User: Which surface of the flagellar protein FliS from Rhodobacterales does this 89-residue minibinder cover?

Target: MSLHLARQTYKRAAQTDDALPADPHAVIGVALAELHSALGTLAAAAELRRPLPPRSMTLALSSIYLLQSSLDFERGGEIATSLFQVYEYCREQVAVAFRDKGEGADGLARATEFIATLREAWQSMDARGAAG

Starting binder: MTLKEFMEETLEKIEKIDSSEEFLDFMTEVKDELLKKYGNDKDRKKFAEKFKAKFKRPLKKKPTKKEKKIYFYVFLLVVFLFPFPYLIK

The two are predicted to dock like this:
């Protein structure tokens, strides 16, 4: 699936009129930021045994879809596969929390930390590329 | 040894580690080996040390077998994200 098609699907699911950046690196950065924010909100709700906000569920799932659909497995090989598995773990933790908030809170918190770490590294690559 | 072989061997070792402390110690060994084999620039070393420091925090619960694999994948991705054009279509 091309990045263009994944962007269209993401925009519709996220219910946003804002244009995503044209730069693919920036697009992934936006998706990681939205996923991180959505997972954090879901983790907090699950910890408090409160209903998971539907908007945060939609944002998390649509962000994961964009991120997984954008991967180039031919060129990325094992690294792309590893990244897919991290995103899939995030999706699984959302599903666990949806079924049982008490069981899902720790997994969502870990998923949030994993995504924060990836986002930080992704942004650092842009800064280094700008310097080079 | 190929990256695929390294990943397979490392995942096998991770499956046999029961304690969170032993797992985190093992991930330090994985960091050192990755930097020795693949980290021939200072930026990768800097990222690997930053990542290791971030994951020294005590875990609330013992991570599941799957979660240990995901920790390893995240660590690997942090080391290798420099070739990002290979990750996006």
């Amino acid at each position: 699936m091309s990045l263009h098609l994944a962007r269209q699907t993401y925009k519709r699911a996220a219910q946003t009129d804002d244009a995503l950046p044209a730069d693919p690196h920036a697009v992934i950065g936006v998706a990681l930021a939205e996923l991180h924010s959505a997972l954090g909100t879901l983790a907090a709700a699950a910890e408090l045994r409160r209903p998971l906000p539907p908007r945060s569920m939609t944002l998390a799932l649509s962000s994961i879809y964009l991120l997984q659909s954008s991967l180039d497995f031919e060129r990325g090989g094992e690294i792309a596969t590893s990244l897919f598995q991290v995103y899939e773990y995030c999706r699984e933790q959302v599903a666990v929390a949806f079924r049982d908030k008490g069981e899902g809170a720790d997994g969502l918190a870990r998923a949030t930390e994993f995504i924060a770490t990836l986002r930080e590294a992704w942004q650092s690559m842009d800064a280094r590329g700008a310097a080079g | 040894m190929t990256l695929k072989e390294f990943m397979e061997e490392t995942l096998e070792k991770i499956e046999k580690i029961d304690s969170s402390e032993e797992f985190l110690d093992f991930m330090t060994e994985v960091k050192d080996e990755l930097l020795k084999k693949y980290g021939n620039d200072k930026d990768r070393k800097k990222f690997a040390e930053k990542f290791k420091a971030k994951f020294k925090r005590p875990l609330k619960k013992k991570p599941t077998k799957k979660e240990k694999k995901i920790y390893f994948y995240v660590f690997l991705l942090v080391v290798f994200l420099f070739p990002f054009p290979y990750l996006i279509k």

Expert: It covers a mostly helical face. The binder's fourth helix lies along hydrophobic target residues including I79, V86 and F114, its third helix meets a charged flank including target R110, E113 and E120, and its tail pairs with the backbone of target S70 and D72. Every structure and effect here comes from comparing computed models, not from measurement.

User: Does G39F make the binder bind better?

Expert: No, predicted binding stays about the same. Neither glycine nor phenylalanine at this loop position keeps contact with the target. The starting design remains the parent, the best so far, on which each candidate is built.

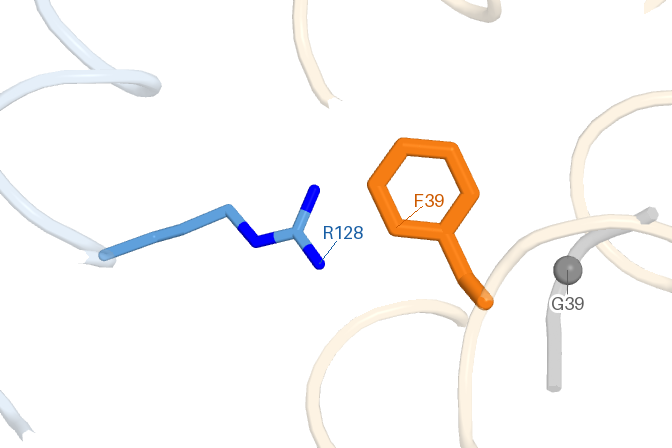
G39F near target R128, with the old binder laid onto the new pose; the old side chain is gray, the new one orange and target residues blue. Here and below, any dashes link polar atoms that lie close in one sampled model; the discussion ignores those that don't recur across predictions.

User: After P83F, does binding go down?

Expert: No, it is predicted to stay level. The pose shifts, but where the loop proline has no steady contact, the new ring only grazes target R128.

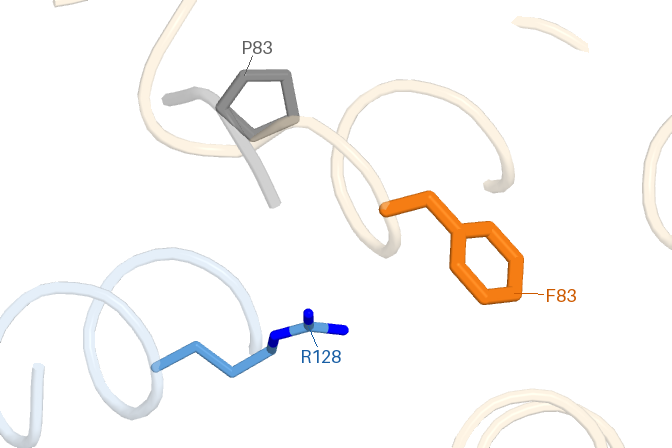
P83F near target R128, with the old binder laid onto the new pose.

User: Can Y71H with L76S out-bind the parent?

Expert: No, it falls short in the prediction. In helix 4, histidine still rests against target F114, but serine loses leucine's contact with target I79, and helix 1 loses contacts too. Reduced hydrophobic cover may be responsible, though neither replacement is tested alone.

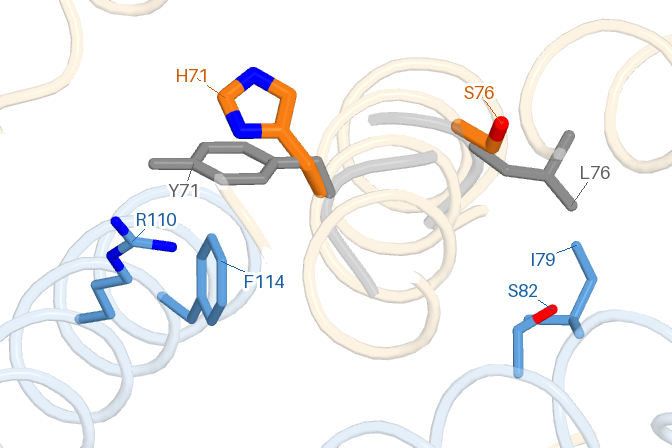
Y71H and L76S with target I79, S82, R110 and F114.

User: Does I70V bind more tightly than the parent?

Expert: No, about as tightly, as modelled. The shorter helix 4 side chain lets go of target Q85 but keeps target V86, Y89 and F114, which apparently suffices.

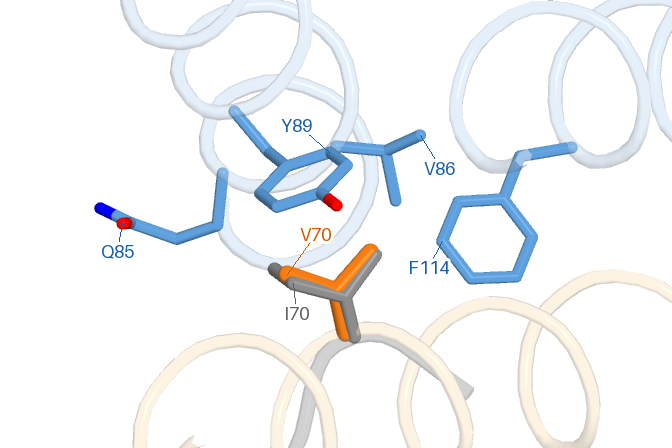
I70V with target Q85, V86, Y89 and F114.

User: Does Y86E improve binding?

Expert: No, expected binding hardly changes. This tail position loses its packing against target R75 and its backbone hydrogen bond with target G76, suggesting both are dispensable.

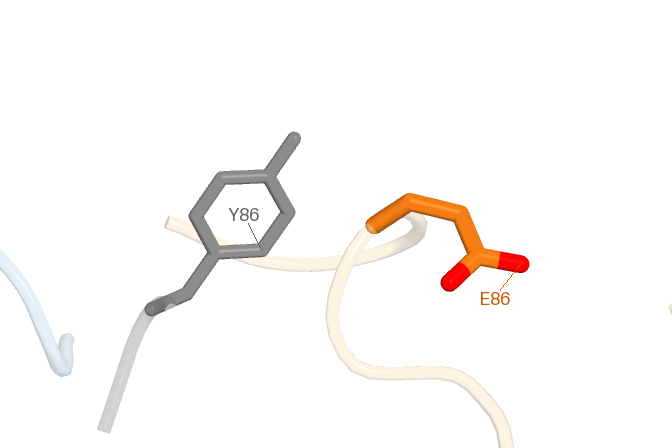
Y86E, with the old binder laid onto the new pose and no target residue close enough to draw.

User: Does binding drop after V74I?

Expert: No, it holds level in the model. Isoleucine keeps this helix 4 position against target V86, F114 and T117 and also reaches target L118, while binder L81 and F84 each give up some packing.

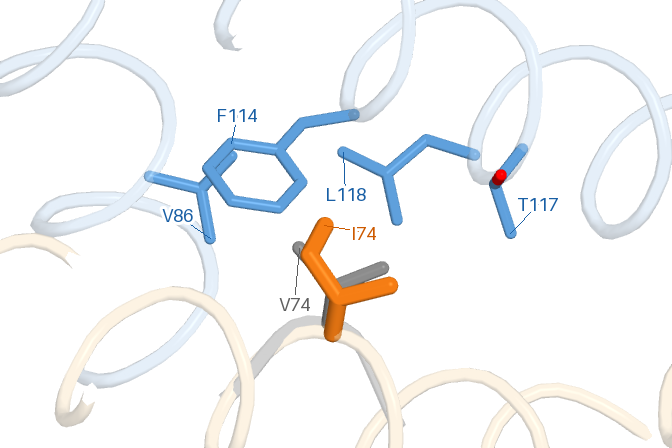
V74I with target V86, F114, T117 and L118.

User: Can R57Q beat the parent?

Expert: No, the prediction is a tie. Neutral glutamine gives up a salt bridge from helix 3 to target E113, so that pair seems to contribute little.

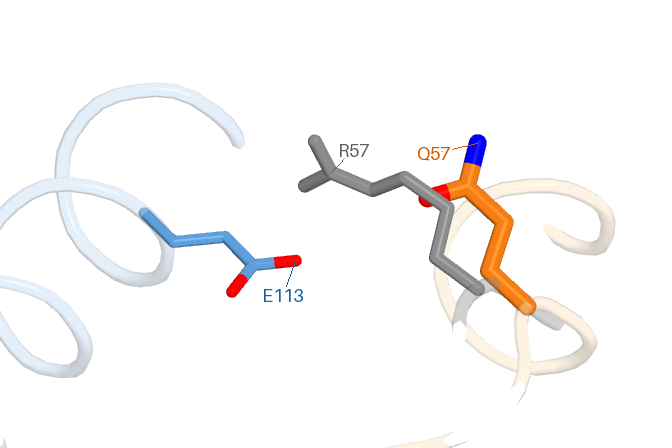
R57Q with target E113.

User: Does the V74W candidate hold the target more tightly?

Expert: No, it is predicted to hold less tightly. Tryptophan keeps target F114 and T117 but loses target V86, and binder E67 loses its hydrogen bond to target Y89. A site that accepts isoleucine probably cannot fit this large ring system without disturbing its neighbours.

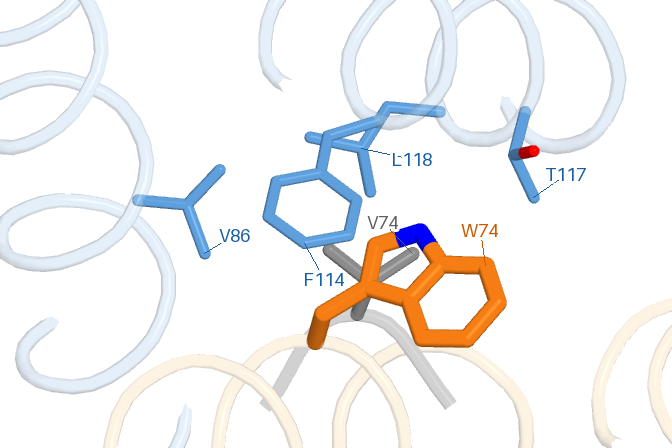
V74W with target V86, F114, T117 and L118.

User: Does F47I make binding better?

Expert: Yes, predicted binding goes up. Phenylalanine in helix 3 lies against target S124, whereas isoleucine also meets target A121. The compact branched chain may fit this helix surface better, and binder P85 gains a backbone hydrogen bond to target R75. This candidate becomes the parent.

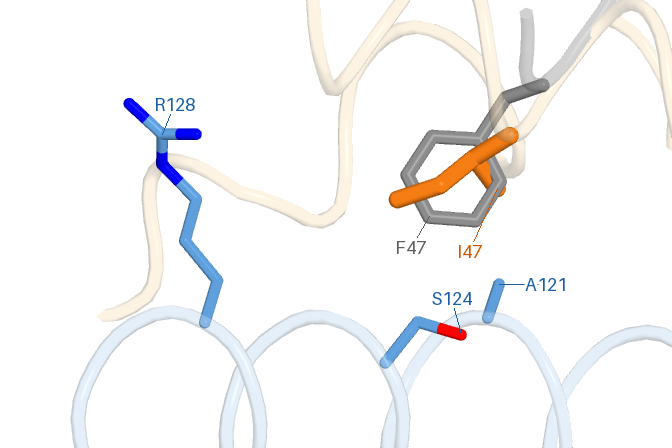
F47I with target A121, S124 and R128.

User: After K54N with L76D, does binding go down?

Expert: Yes, predicted binding falls sharply. In the parent, binder K54 forms a salt bridge with target E120 and binder L76 covers target I79. The candidate cannot be placed reliably, so its contacts are unknown. A charge beside that hydrophobic isoleucine could be costly, but the replacements' effects cannot be separated.

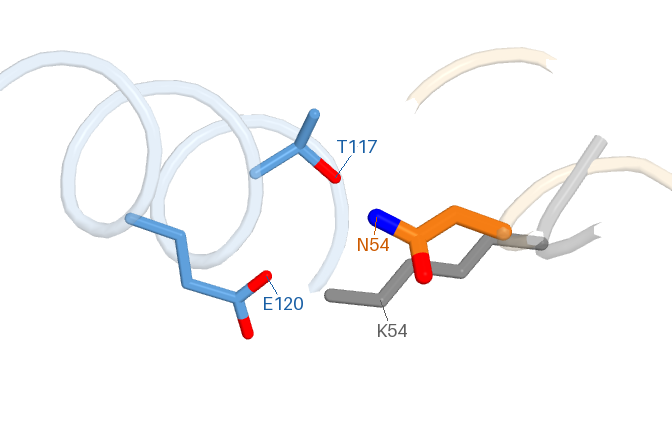
K54N with target T117 and E120, the candidate laid onto the parent's pose.

User: Can Y73N out-bind the parent?

Expert: No, it is predicted to fall far short. Tyrosine in helix 4 lies across target S82 and Q85, and with asparagine no dependable pose emerges. The broad ring probably supplies packing that a small amide cannot.

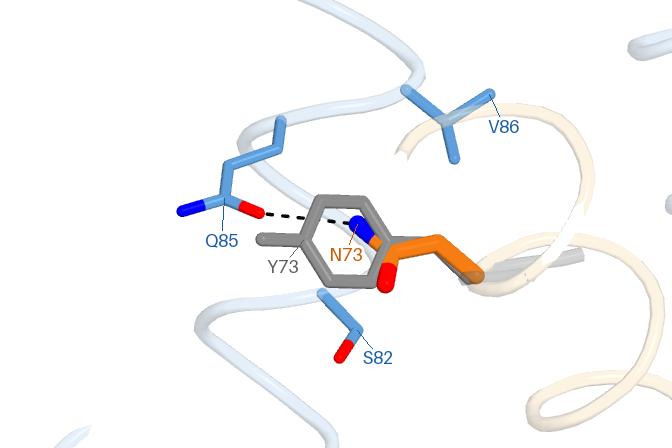
Y73N with target S82, Q85 and V86.

User: Does I47N bind more tightly?

Expert: No, less tightly in the model. Asparagine loses target A121 and only brushes target S124, suggesting that isoleucine's advantage depends on being nonpolar as well as compact.

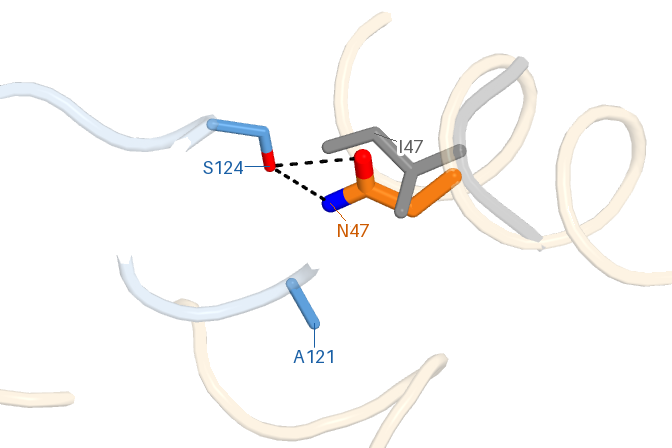
I47N with target A121 and S124.

User: Does F82L help binding?

Expert: No, it is expected to bind worse. The loop phenylalanine presses against target M125, which leucine scarcely reaches. Binder F84 and P85 also lose contacts, so the ring may help position the tail.

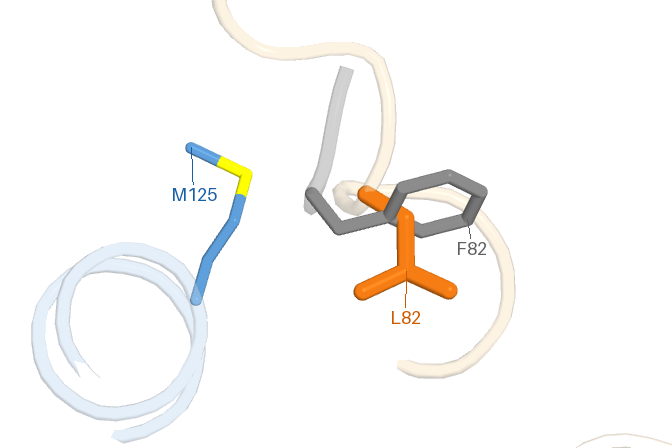
F82L with target M125.

User: Does binding fall with L35F and P58D together?

Expert: No, predicted binding rises instead. Position 35 in helix 2 has no lasting target contact either way. Aspartate at 58 forms a salt bridge with target R110 where proline has no steady partner, and binder K54 switches its bridge from target E120 to E113. Charge pairing and removing a proline from helix 3 are plausible causes, but neither replacement is isolated. Both pass into the new parent.

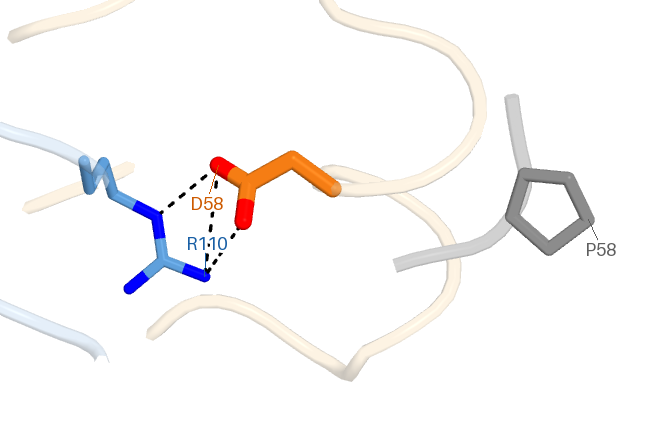
P58D with target R110, the old binder laid onto the new pose.

User: Can F84N out-bind this parent?

Expert: Yes, the prediction says it can. This loop position loses its contact with target I79, while helix 3 gains some contacts and loses others. These changes don't clearly explain the gain. F84N is carried forward.

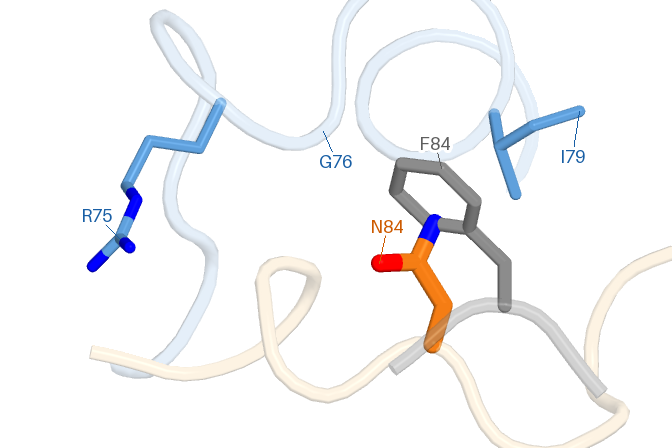
F84N with target R75, G76 and I79.

User: Does F51E bind more tightly?

Expert: No, far less tightly, as computed. Phenylalanine in helix 3 contacts target F114 and T117, but glutamate keeps only the threonine, and binder D58 loses its bridge to target R110. Placing a charge against this hydrophobic patch is probably expensive.

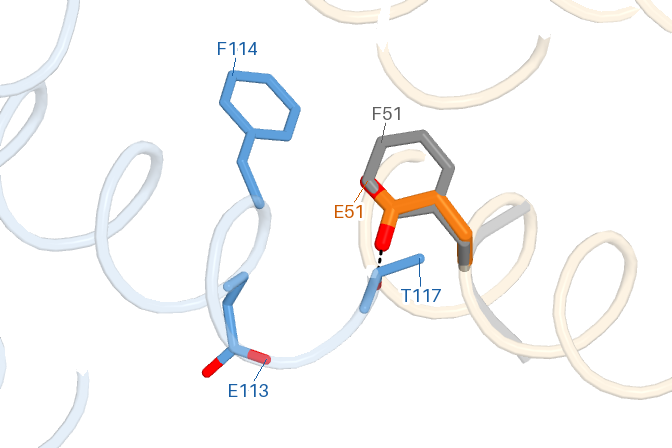
F51E with target E113, F114 and T117.

User: Does V78Q make binding better?

Expert: No, predicted binding is much worse. Valine in helix 4 lightly touches target T117 and A121, and glutamine also skims target L118, so the contacts explain little. A longer polar chain may be partly buried without hydrogen-bond partners.

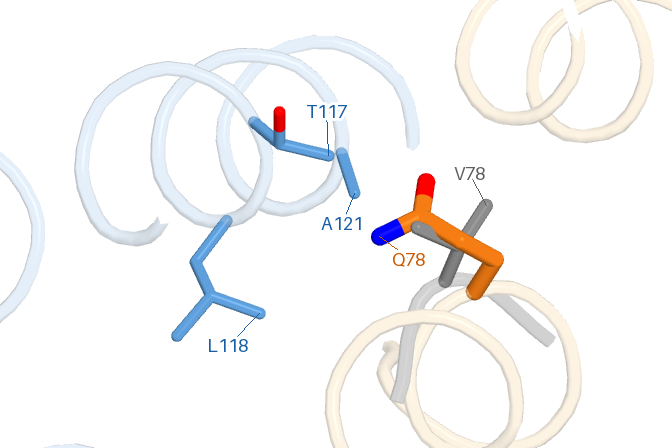
V78Q with target T117, L118 and A121.

User: After L87V, does binding weaken?

Expert: No, it stays level in the prediction. Valine loses leucine's packing against target I79, A80 and L83 but keeps the backbone hydrogen bond with target D72, which may matter more at this tail position.

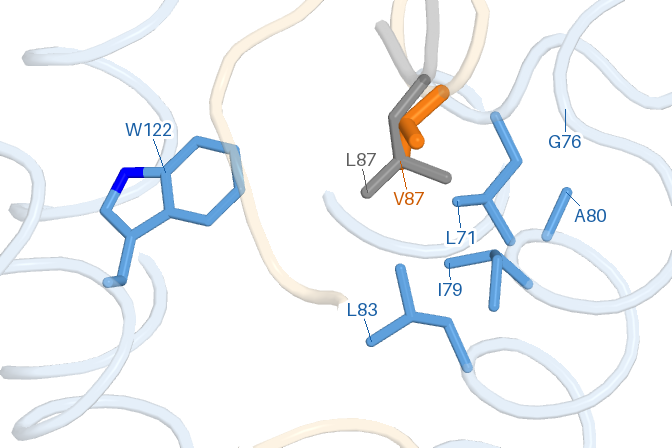
L87V with target L71, G76, I79, A80, L83 and W122.

User: Can D43N with L87V beat the parent?

Expert: No, they tie in the model. Position 43 in helix 3 loses a glancing contact with target S124, while binder V87 keeps its backbone bond to target D72 and here touches target I79. Neither replacement is kept.

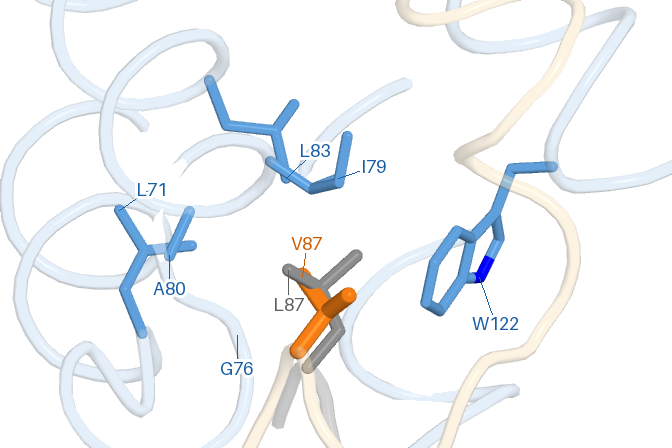
L87V in the paired candidate, with target L71, G76, I79, A80, L83 and W122.

User: Which design is best overall?

Expert: The one carrying L35F, F47I, P58D and F84N. It is predicted to bind far better than the start, with a confidently modelled interface.

Final binder: MTLKEFMEETLEKIEKIDSSEEFLDFMTEVKDELFKKYGNDKDRKKIAEKFKAKFKRDLKKKPTKKEKKIYFYVFLLVVFLFPNPYLIK

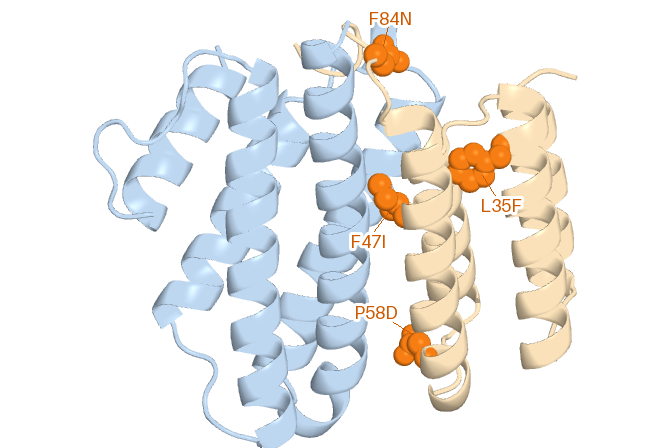
The final complex, with the target pale blue, the binder pale orange and side chains that differ from the start as orange spheres.

User: What does this target want from a binder?

Expert: The predictions favor a hydrophobic centre with well-matched sizes. On binder helix 4, that means valine or isoleucine at 70 and 74 against target V86 and F114, an aromatic Y73 over target S82 and Q85, and a small nonpolar V78. On helix 3, they favor I47 against target A121 and F51 against target F114, and in the tail, phenylalanine over leucine at 82.

At the edge, they favor binder D58 opposite target R110, though it is tested only alongside L35F, and asparagine over phenylalanine at 84. Binder positions 39, 57, 83, 86 and 87 tolerate the replacements tried.

They argue against tryptophan at 74 and against the polar or charged replacements tried at 47, 51, 73 and 78. Binder L76 is probably best kept hydrophobic beside target I79, although that evidence comes only from paired replacements.